Designing a nanobody against FliW

The target was the flagellar assembly factor FliW from Halanaerobiaceae.

Target sequence: MKLKCKNNYSLRNGSEEVITFFQGIPGFNDQKEFVFLCSKDKGPFIVMQSVEEENLAFITINPWEVLGDYRFEISDLVKERLAIKSLEDILVLAICNIRGRLMNMTVNLAAPIVINYKKRLGKQVVLENTDYQVRHPVFSVQSKLGVQKCLF

Starting nanobody, numbered sequentially along the chain: QVQLVETGGGSVQAGDSLTLSCAASERISSIDLMGWYRQVPGKEREPVAALLWAIGITNYADSVEGRFTISRDNAKNTMYLRMSSLKPEDTAVYYCAAYVRLRGGDAYLYWGQGTQVTVSS

The two are predicted to dock like this:
């Protein structure tokens, strides 16, 4: 399945791209249908738009864009519920949070969104016994502290 | 490697408008966030406006909300800051900044050289 991309963050509903979250999203359990929209500019962010509530959307990112050694196990129960037969079936996203400034955006690495894009099924999986942060910085120079301006 | 070049600074009167430009030397598909900061001598550099490049979400410092507009032209690899209703307290060196993410999650913050904006009473 190919996600429809809109220029900028203007959103459009396409029924063929709807992903069903049977259990909703934690904190939003009544929100079960989402479309995933990306820009033509191919940035790292994907907008997860509720079909049911037009004022509800989440900014998401591929968590490996933020933390290269990110990994977790998908339980057999989750694989069954999402009809996952191989790792090639899945797309993984993580929900971003903005509290004030965009530079302080965080990403929830403790509860990834797992999608079987072929079956159009998704689930937010809360990781048990993990050291991953709910509010991991998206825009951080911690791995490159002291990086100078490029003087070429 | 990204180079950022600011243009459009200058001296204006209070109430005037001015547009700053920031041109990037590399393809912008690797840029996650671009923004404007400003610095008054003797003070810390402070954020002014920021833009999530690909999806166009913007955010502004309280002191400039409603007066400044950040935008982009993807075809020109250029970000803009349109500053209207300028006040003497907007006088500062304005810097363009870009967060560029490498494979594996490493991130670099690139800065431009800065452009002076002076607003007279």
């Amino acid at each position: 399945m190919k996600l429809k991309c809109k220029n900028n963050y203007s959103l459009r509903n396409g029924s063929e791209e709807v992903i069903t979250f049977f259990q909703g999203i934690p904190g939003f359990n009544d929100q079960k249908e989402f479309v995933f929209l990306c820009s033509k500019d191919k940035g790292p962010f994907i907008v997860m738009q509720s079909v049911e509530e037009e004022n509800l959307a989440f900014i998401t990112i591929n968590p490996w864009e933020v933390l290269g050694d990110y990994r977790f196990e998908i339980s057999d129960l989750v694989k069954e519920r999402l009809a996952i037969k191989s790792l090639e079936d899945i797309l993984v996203l993580a929900i971003c949070n903005i509290r004030g400034r965009l530079m302080n955006m965080t990403v929830n690495l403790a509860a990834p969104i797992v999608i079987n894009y072929k079956k159009r099924l998704g689930k937010q999986v809360v990781l048990e016994n993990t050291d991953y942060q709910v509010r991991h910085p998206v825009f951080s120079v911690q791995s490159k502290l002291g990086v100078q301006k490029c003087l070429f | 490697q990204v180079q950022l070049v600011e243009t459009g600074g200058g001296s204006v009167q209070a109430g005037d408008s001015l547009t700053l430009s920031c041109a990037a030397s590399e393809r912008i598909s690797s840029i996650d966030l671009m923004g404007w900061y400003r610095q008054v001598p003797g003070k810390e550099r402070e954020p002014v406006a920021a833009l999530l490049w690909a999806i166009g979400i913007t955010n502004y410092a309280d002191s400039v909300e409603g007066r400044f507009t950040i935008s982009r032209d993807n075809a020109k690899n250029t970000m803009y800051l349109r500053m209207s209703s300028l006040k003497p307290e907007d006088t500062a060196v304005y810097y363009c900044a870009a967060y560029v993410r490498l494979r594996g999650g490493d991130a670099y913050l690139y800065w431009g050289q800065g452009t002076q904006v002076t607003v007279s009473s």

All structures and binding outcomes described here were computational predictions, not measurements.

The first variant, p.Leu52Phe + p.Tyr110Leu, ranked far lower than the starting design, which remained the reference (the best design so far, on which each variant was built). Leu52 in CDR2 had nestled among the target's hydrophobic Phe45, Leu102, Met105 and Phe139, while Tyr110 in CDR3 had only grazed target Cys150. The variant could not be placed reliably on FliW. A rigid phenyl ring may have been too bulky for the leucine's space, although the two changes were not separated.

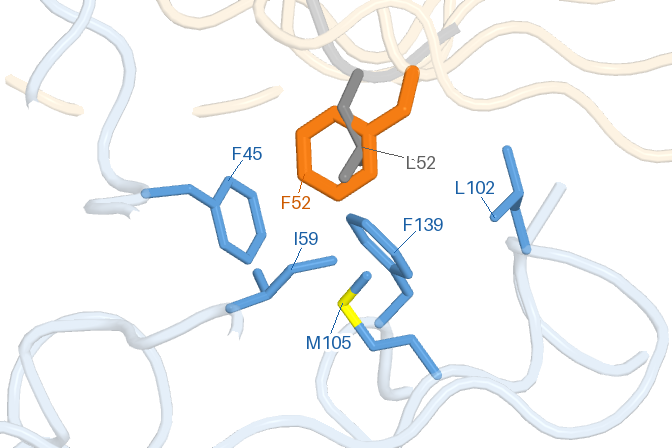
The p.Leu52Phe change, with the old side chain in gray, the new one in orange, and target residues including Phe45, Leu102 and Met105 in blue. These views use one predicted model apiece and draw its polar contacts as dashes; the description keeps to bonds found in a majority of the models.

With p.Thr58Leu + p.Gly105Met, predicted affinity stayed about level, and the reference was kept. Position 58 in CDR2 only brushed target Leu102 as either threonine or leucine, and position 105 in CDR3 had no lasting contact before or after. The binder shifted, but the added hydrophobic surface apparently found little to cover.

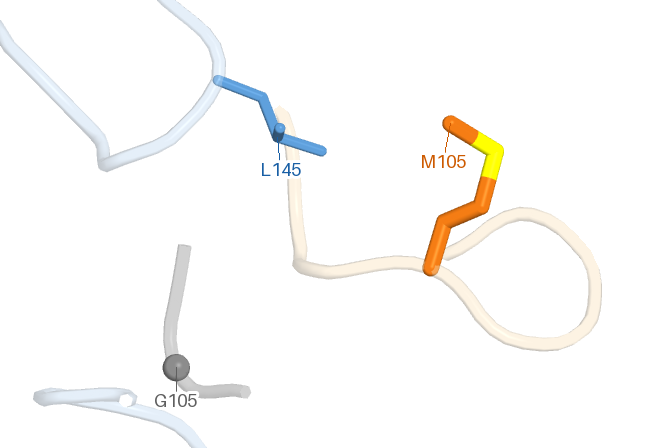
The p.Gly105Met change near target Leu145, with the old binder laid onto the new pose.

The single change p.Arg101Met underperformed in silico and was dropped. The binder's Arg101, in CDR3, had formed a salt bridge with target Glu65, and with methionine there was no dependable binding orientation. Methionine is long and flexible like arginine but uncharged, which suggests that the polar tip was what mattered.

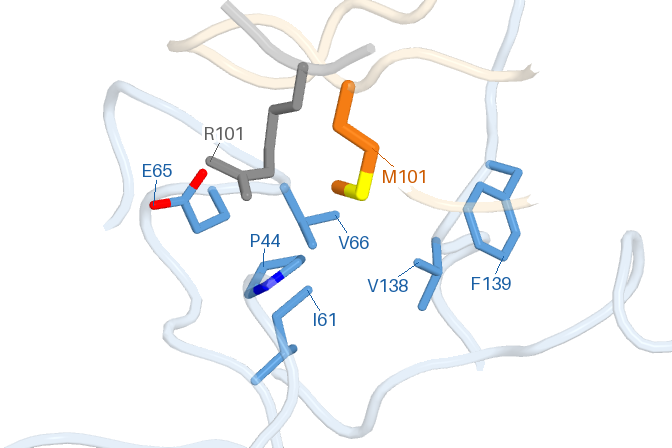
The p.Arg101Met change with target Glu65, Val66, Val138 and their neighbors.

Predicted affinity decreased with p.Leu52Ile + p.Tyr108Glu, so the starting design stayed in place. Again the modelled complex was too uncertain to show new contacts. Isoleucine branches closer to the backbone than leucine and may have fitted poorly beside target Phe45 and Met105. In CDR3, glutamate replaced a ring that had rested against target Lys144 and Val147. Either change could have been responsible.

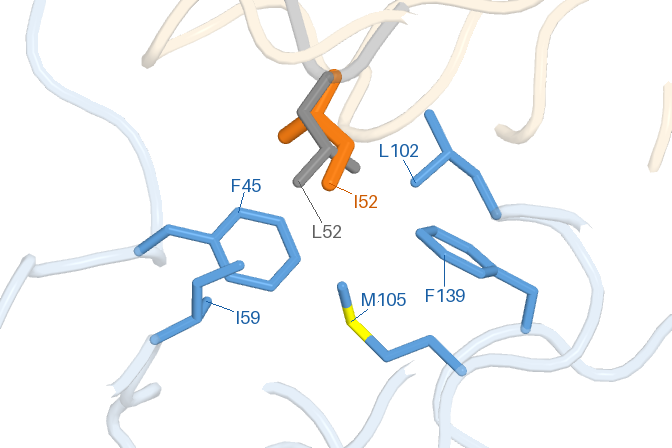
The p.Leu52Ile change among target Phe45, Ile59, Leu102, Met105 and Phe139.

The variant p.Ser29Phe + p.Ala54Ser ranked higher and became the reference. In CDR1, Ser29 had skimmed target Asp41 and Lys42, and Phe29 merely skimmed Lys42. In CDR2, Ser54 kept alanine's backbone hydrogen bond to target Ser39 and its packing against Gly43. The gains appeared elsewhere: binder Ile55 met target Ile59, and binder Arg101 formed a hydrogen bond to the backbone of target Glu65. The loops may have settled more favorably, but neither change could be credited alone.

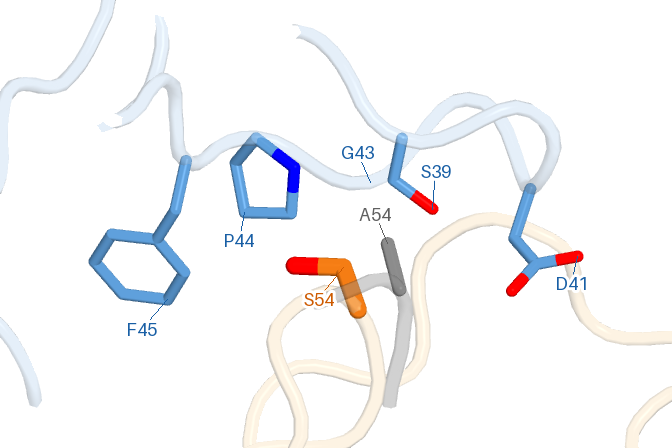
The p.Ala54Ser change beside target Ser39, Asp41 and Gly43.

The predicted effect of p.Tyr108Leu + p.Leu109Val, both in CDR3, was negative, and the pair was discarded. Tyr108 had no stable partner in this reference, whereas Leu108 reached target Lys144. Position 109 traded target Leu151 for Val141. The binder moved, bringing its Ile57 against target Leu3 and its Tyr99 against target Met103. However, Tyr99 lost its hold on target Phe139 and the Ser140 backbone, and binder Asp32 left target Pro44. The new contacts apparently did not make up for those lost.

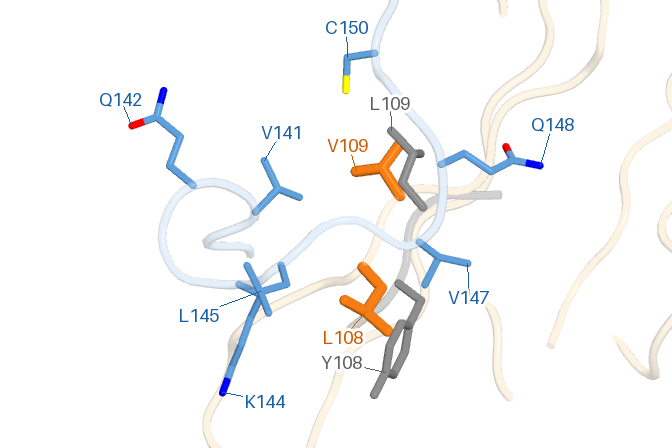
The p.Tyr108Leu + p.Leu109Val changes with target residues including Val141, Lys144 and Val147.

Next, p.Ala97Leu ranked about the same and was not kept. Ala97, at the base of CDR3, had packed against target Phe152, while the larger leucine made only glancing contact with Met103. Elsewhere, binder Ser30 reached target Lys42, binder Ser54 left target Gly43, and binder Arg101 exchanged a hydrogen bond to the target's Val138 backbone for a salt bridge with Glu65. These gains and losses may have cancelled out.

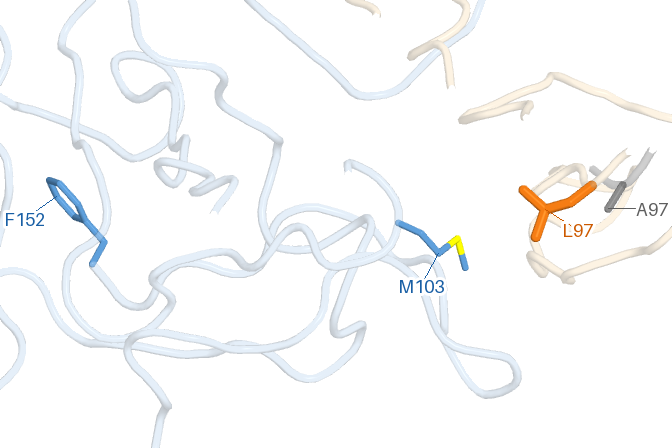
The p.Ala97Leu change with target Met103 and Phe152.

The change p.Arg27Lys was neutral in silico, leaving the reference as it was. Neither side chain at this CDR1 position engaged FliW consistently, and the swap preserved the positive charge.

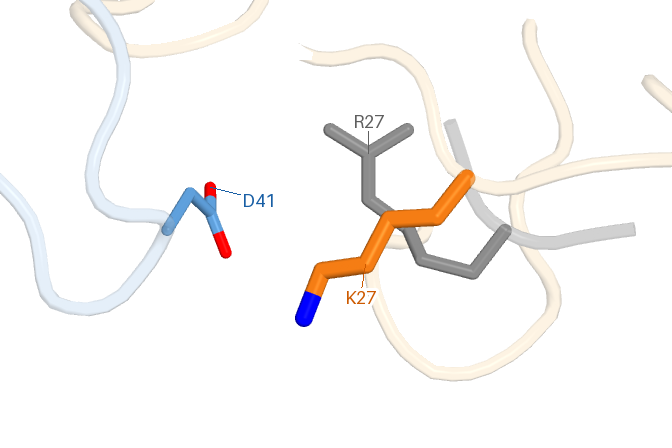
The p.Arg27Lys change shown with target Asp41.

The combination p.Arg27Lys + p.Leu33Ile was inferior by the score and was set aside. Because the lysine had been neutral alone, the likely cause was Ile33 in CDR1. It kept leucine's contacts with target Leu102, Met103 and Phe139 but lost Phe152. Binder Leu52 also parted from target Leu102 and Phe139, and binder Asp32 from target Pro44, although binder Tyr99 gained target Met103. Branching next to the backbone may have disturbed the packing around this hydrophobic patch.

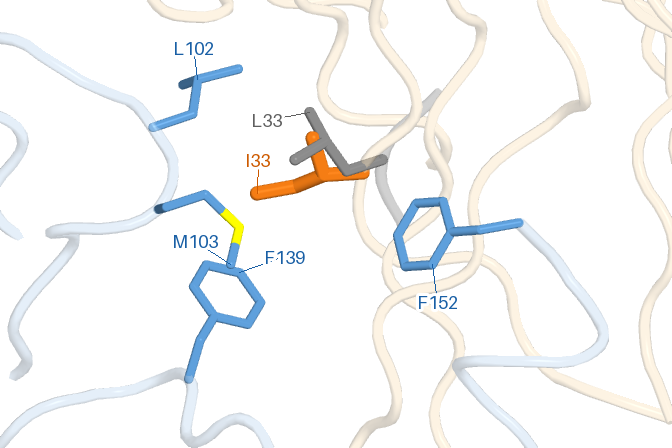
The p.Leu33Ile change with target Leu102, Met103, Phe139 and Phe152.

With p.Asp32Trp, predicted affinity increased greatly, and the change was carried into the reference. Asp32 in CDR1 had lain against target Pro44 and Phe139, nonpolar neighbors for a carboxylate. Tryptophan kept both and extended to target Ile61, Glu65 and Val138. Its broad indole ring probably covered a largely hydrophobic surface that aspartate had left open, and removing a negative charge near Glu65 may also have helped. The gain came even though binder Arg101 lost its hydrogen bond to the backbone of target Val138.

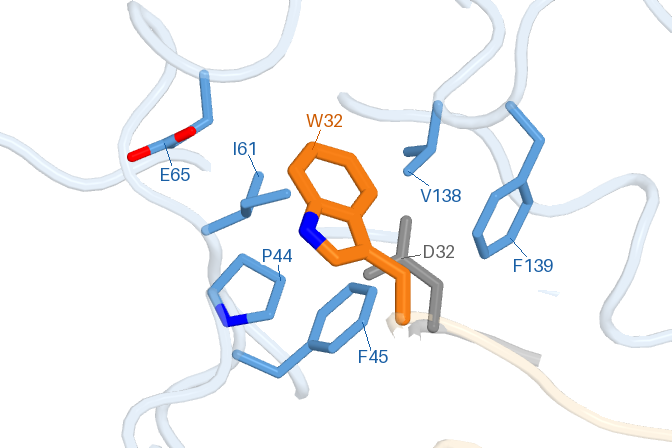
The p.Asp32Trp change among target Pro44, Ile61, Glu65, Val138 and Phe139.

For p.Tyr99Phe, the ranking hardly moved, so tyrosine stayed. In CDR3, Tyr99 had packed against target Phe139 and Ser140 and formed a hydrogen bond to the Ser140 backbone. Phenylalanine lost that bond, kept the packing and added target Val141. The hydroxyl therefore seemed dispensable as long as the ring remained.

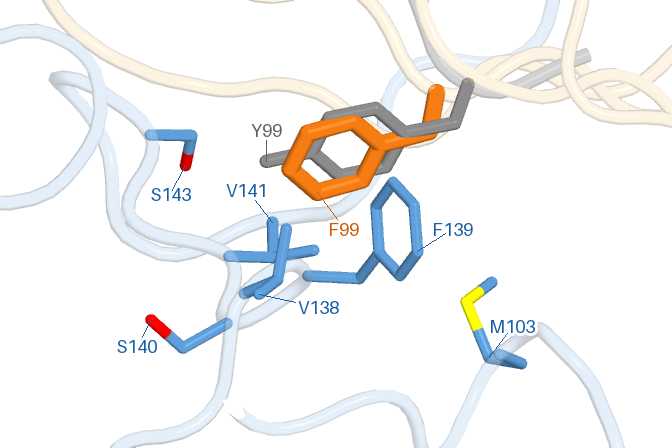
The p.Tyr99Phe change beside target Phe139, Ser140 and Val141.

The variant p.Phe29Asp also performed on a par with the reference and was not adopted. Phe29 had sat at the fringe of target Asp41 and Lys42, and aspartate made no persistent contact. Binder Ser54 lost its backbone hydrogen bond to target Ser39, while binder Arg101 switched from the backbone of target Glu65 to a salt bridge with its side chain. Tolerance of such different chemistry suggested that position 29 contributed little.

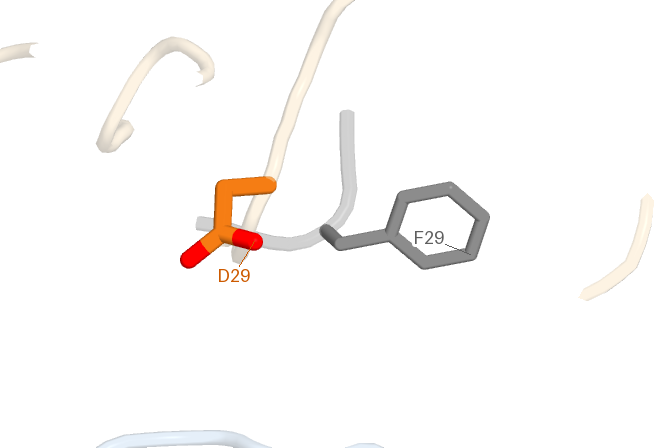
The p.Phe29Asp change, with no target residue close enough to be drawn.

The predicted effect of p.Leu33Val was negative, and leucine was retained. Valine still touched target Leu102, Met103 and Phe139, but the binder repositioned. Its Tyr99 stopped packing against target Ser140, while its Asn59 gained a hydrogen bond to the target's Leu102 backbone and its Tyr108 met target Lys144. Valine, like isoleucine, branches at the beta carbon, so both results pointed to a preference for leucine's shape and reach.

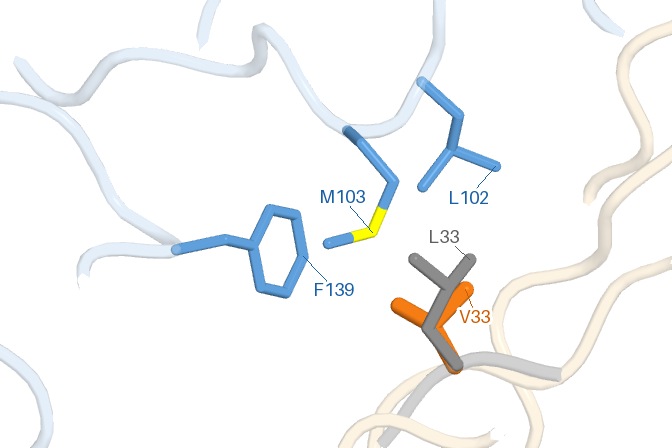
The p.Leu33Val change against target Leu102, Met103 and Phe139.

The pair p.Trp32His + p.Tyr99Asn underperformed by a wide margin in silico and was rejected. His32 retained only target Pro44 and Phe139, giving up Ile61, Glu65 and Val138. Asn99 still touched target Phe139 and bonded to the Ser140 backbone, but no longer packed against that serine. As the binder shifted, its Leu52 lost target Leu102 and Met105, its Arg101 moved from target Glu65 to Val66, and its Asn59 bonded to the target's Leu102 backbone. Replacing two large aromatics with smaller polar residues probably buried less surface, though the share of each was unknown.

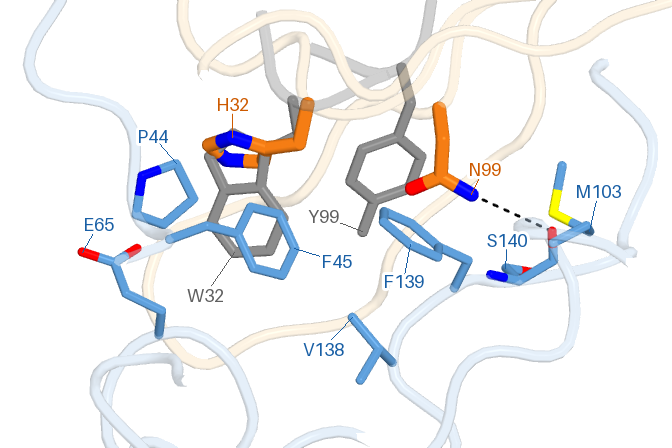
The p.Trp32His + p.Tyr99Asn changes with target residues including Pro44, Glu65, Phe139 and Ser140.

The CDR3 variant p.Val100Ala + p.Leu109Trp was superior by the score and became the reference. Position 100 had no regular contact with FliW in either form. Leu109 had only brushed target Met103, whereas Trp109 packed against Met103 and Phe139 and formed a hydrogen bond to the Ser140 backbone. In the altered pose, binder Phe29 and Ser30 met target Lys42, and binder Ser54 bonded to target Asp41 in place of Ser39. Binder Leu52 and Ile57 lost target Leu102 and Ile59, respectively. The indole's new contacts offered a plausible explanation, but alanine might also have helped the loop adjust.

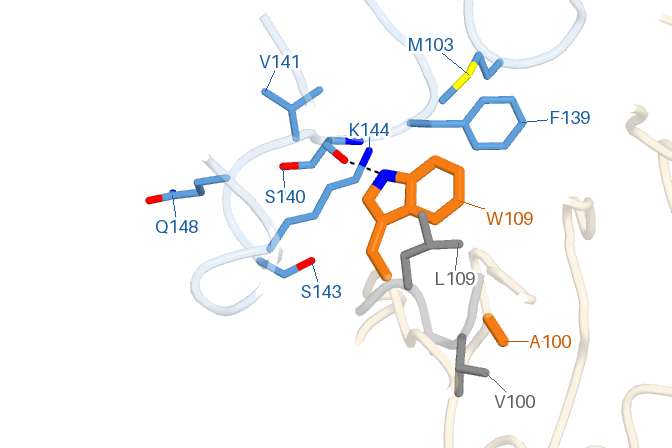
The p.Val100Ala + p.Leu109Trp changes with target residues including Met103, Phe139 and Ser140.

With p.Phe29Asn, predicted affinity was essentially unchanged, and phenylalanine stayed. Its ring had rested on target Lys42, while asparagine only lightly touched Asp41 and Lys42. As with aspartate earlier, the identity of this peripheral residue seemed to matter little.

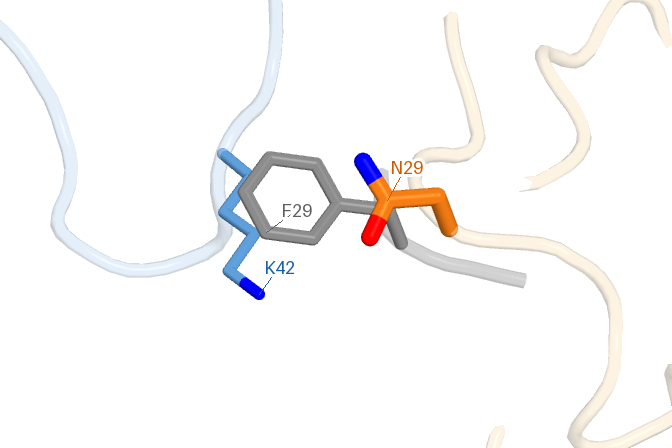
The p.Phe29Asn change beside target Lys42.

The best design overall carried p.Ser29Phe + p.Asp32Trp + p.Ala54Ser + p.Val100Ala + p.Leu109Trp. It ranked far higher than the starting nanobody, and its interface was predicted with confidence.

Final sequence: QVQLVETGGGSVQAGDSLTLSCAASERIFSIWLMGWYRQVPGKEREPVAALLWSIGITNYADSVEGRFTISRDNAKNTMYLRMSSLKPEDTAVYYCAAYARLRGGDAYWYWGQGTQVTVSS

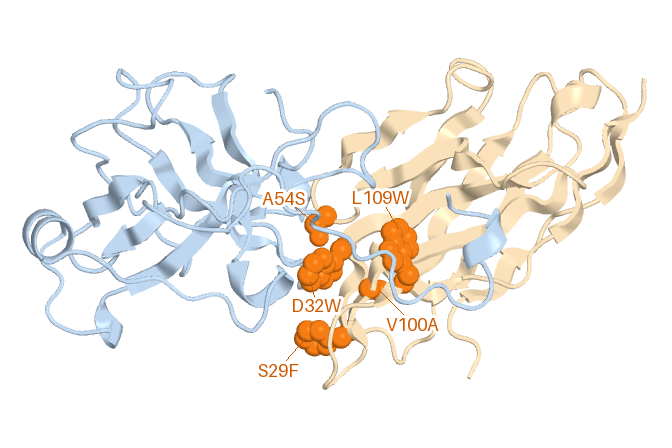
The whole final complex, with FliW in pale blue, the nanobody in pale orange, and side chains that differ from the start as orange spheres.

The predictions favored a binder that covered the hydrophobic surface around FliW's Phe139 with large, well-fitted side chains. The clearest case was tryptophan at binder position 32, reaching target Pro44, Ile61 and Val138. Leucine was preferred at 33, against target Leu102 and Met103, and either tyrosine or phenylalanine served at 99. Leucine at 52, against target Phe45 and Met105, and tryptophan at 109, beside target Met103 and Phe139, also appeared favorable, though that evidence came only from paired changes.

Among polar contacts, the predictions favored keeping binder Arg101 within reach of target Glu65. Binder Ser54 and framework Arg72 engaged target Asp41 in the final model, but neither was tested alone. Binder positions 27, 29, 58, 97 and 105 accepted some changes with little predicted effect. The choices to avoid, by these predictions, were beta-branched residues at 33, loss of the arginine at 101 and, with less certainty about the individual changes, reshaping Leu52 or putting smaller polar residues in place of the aromatics at 32 and 99.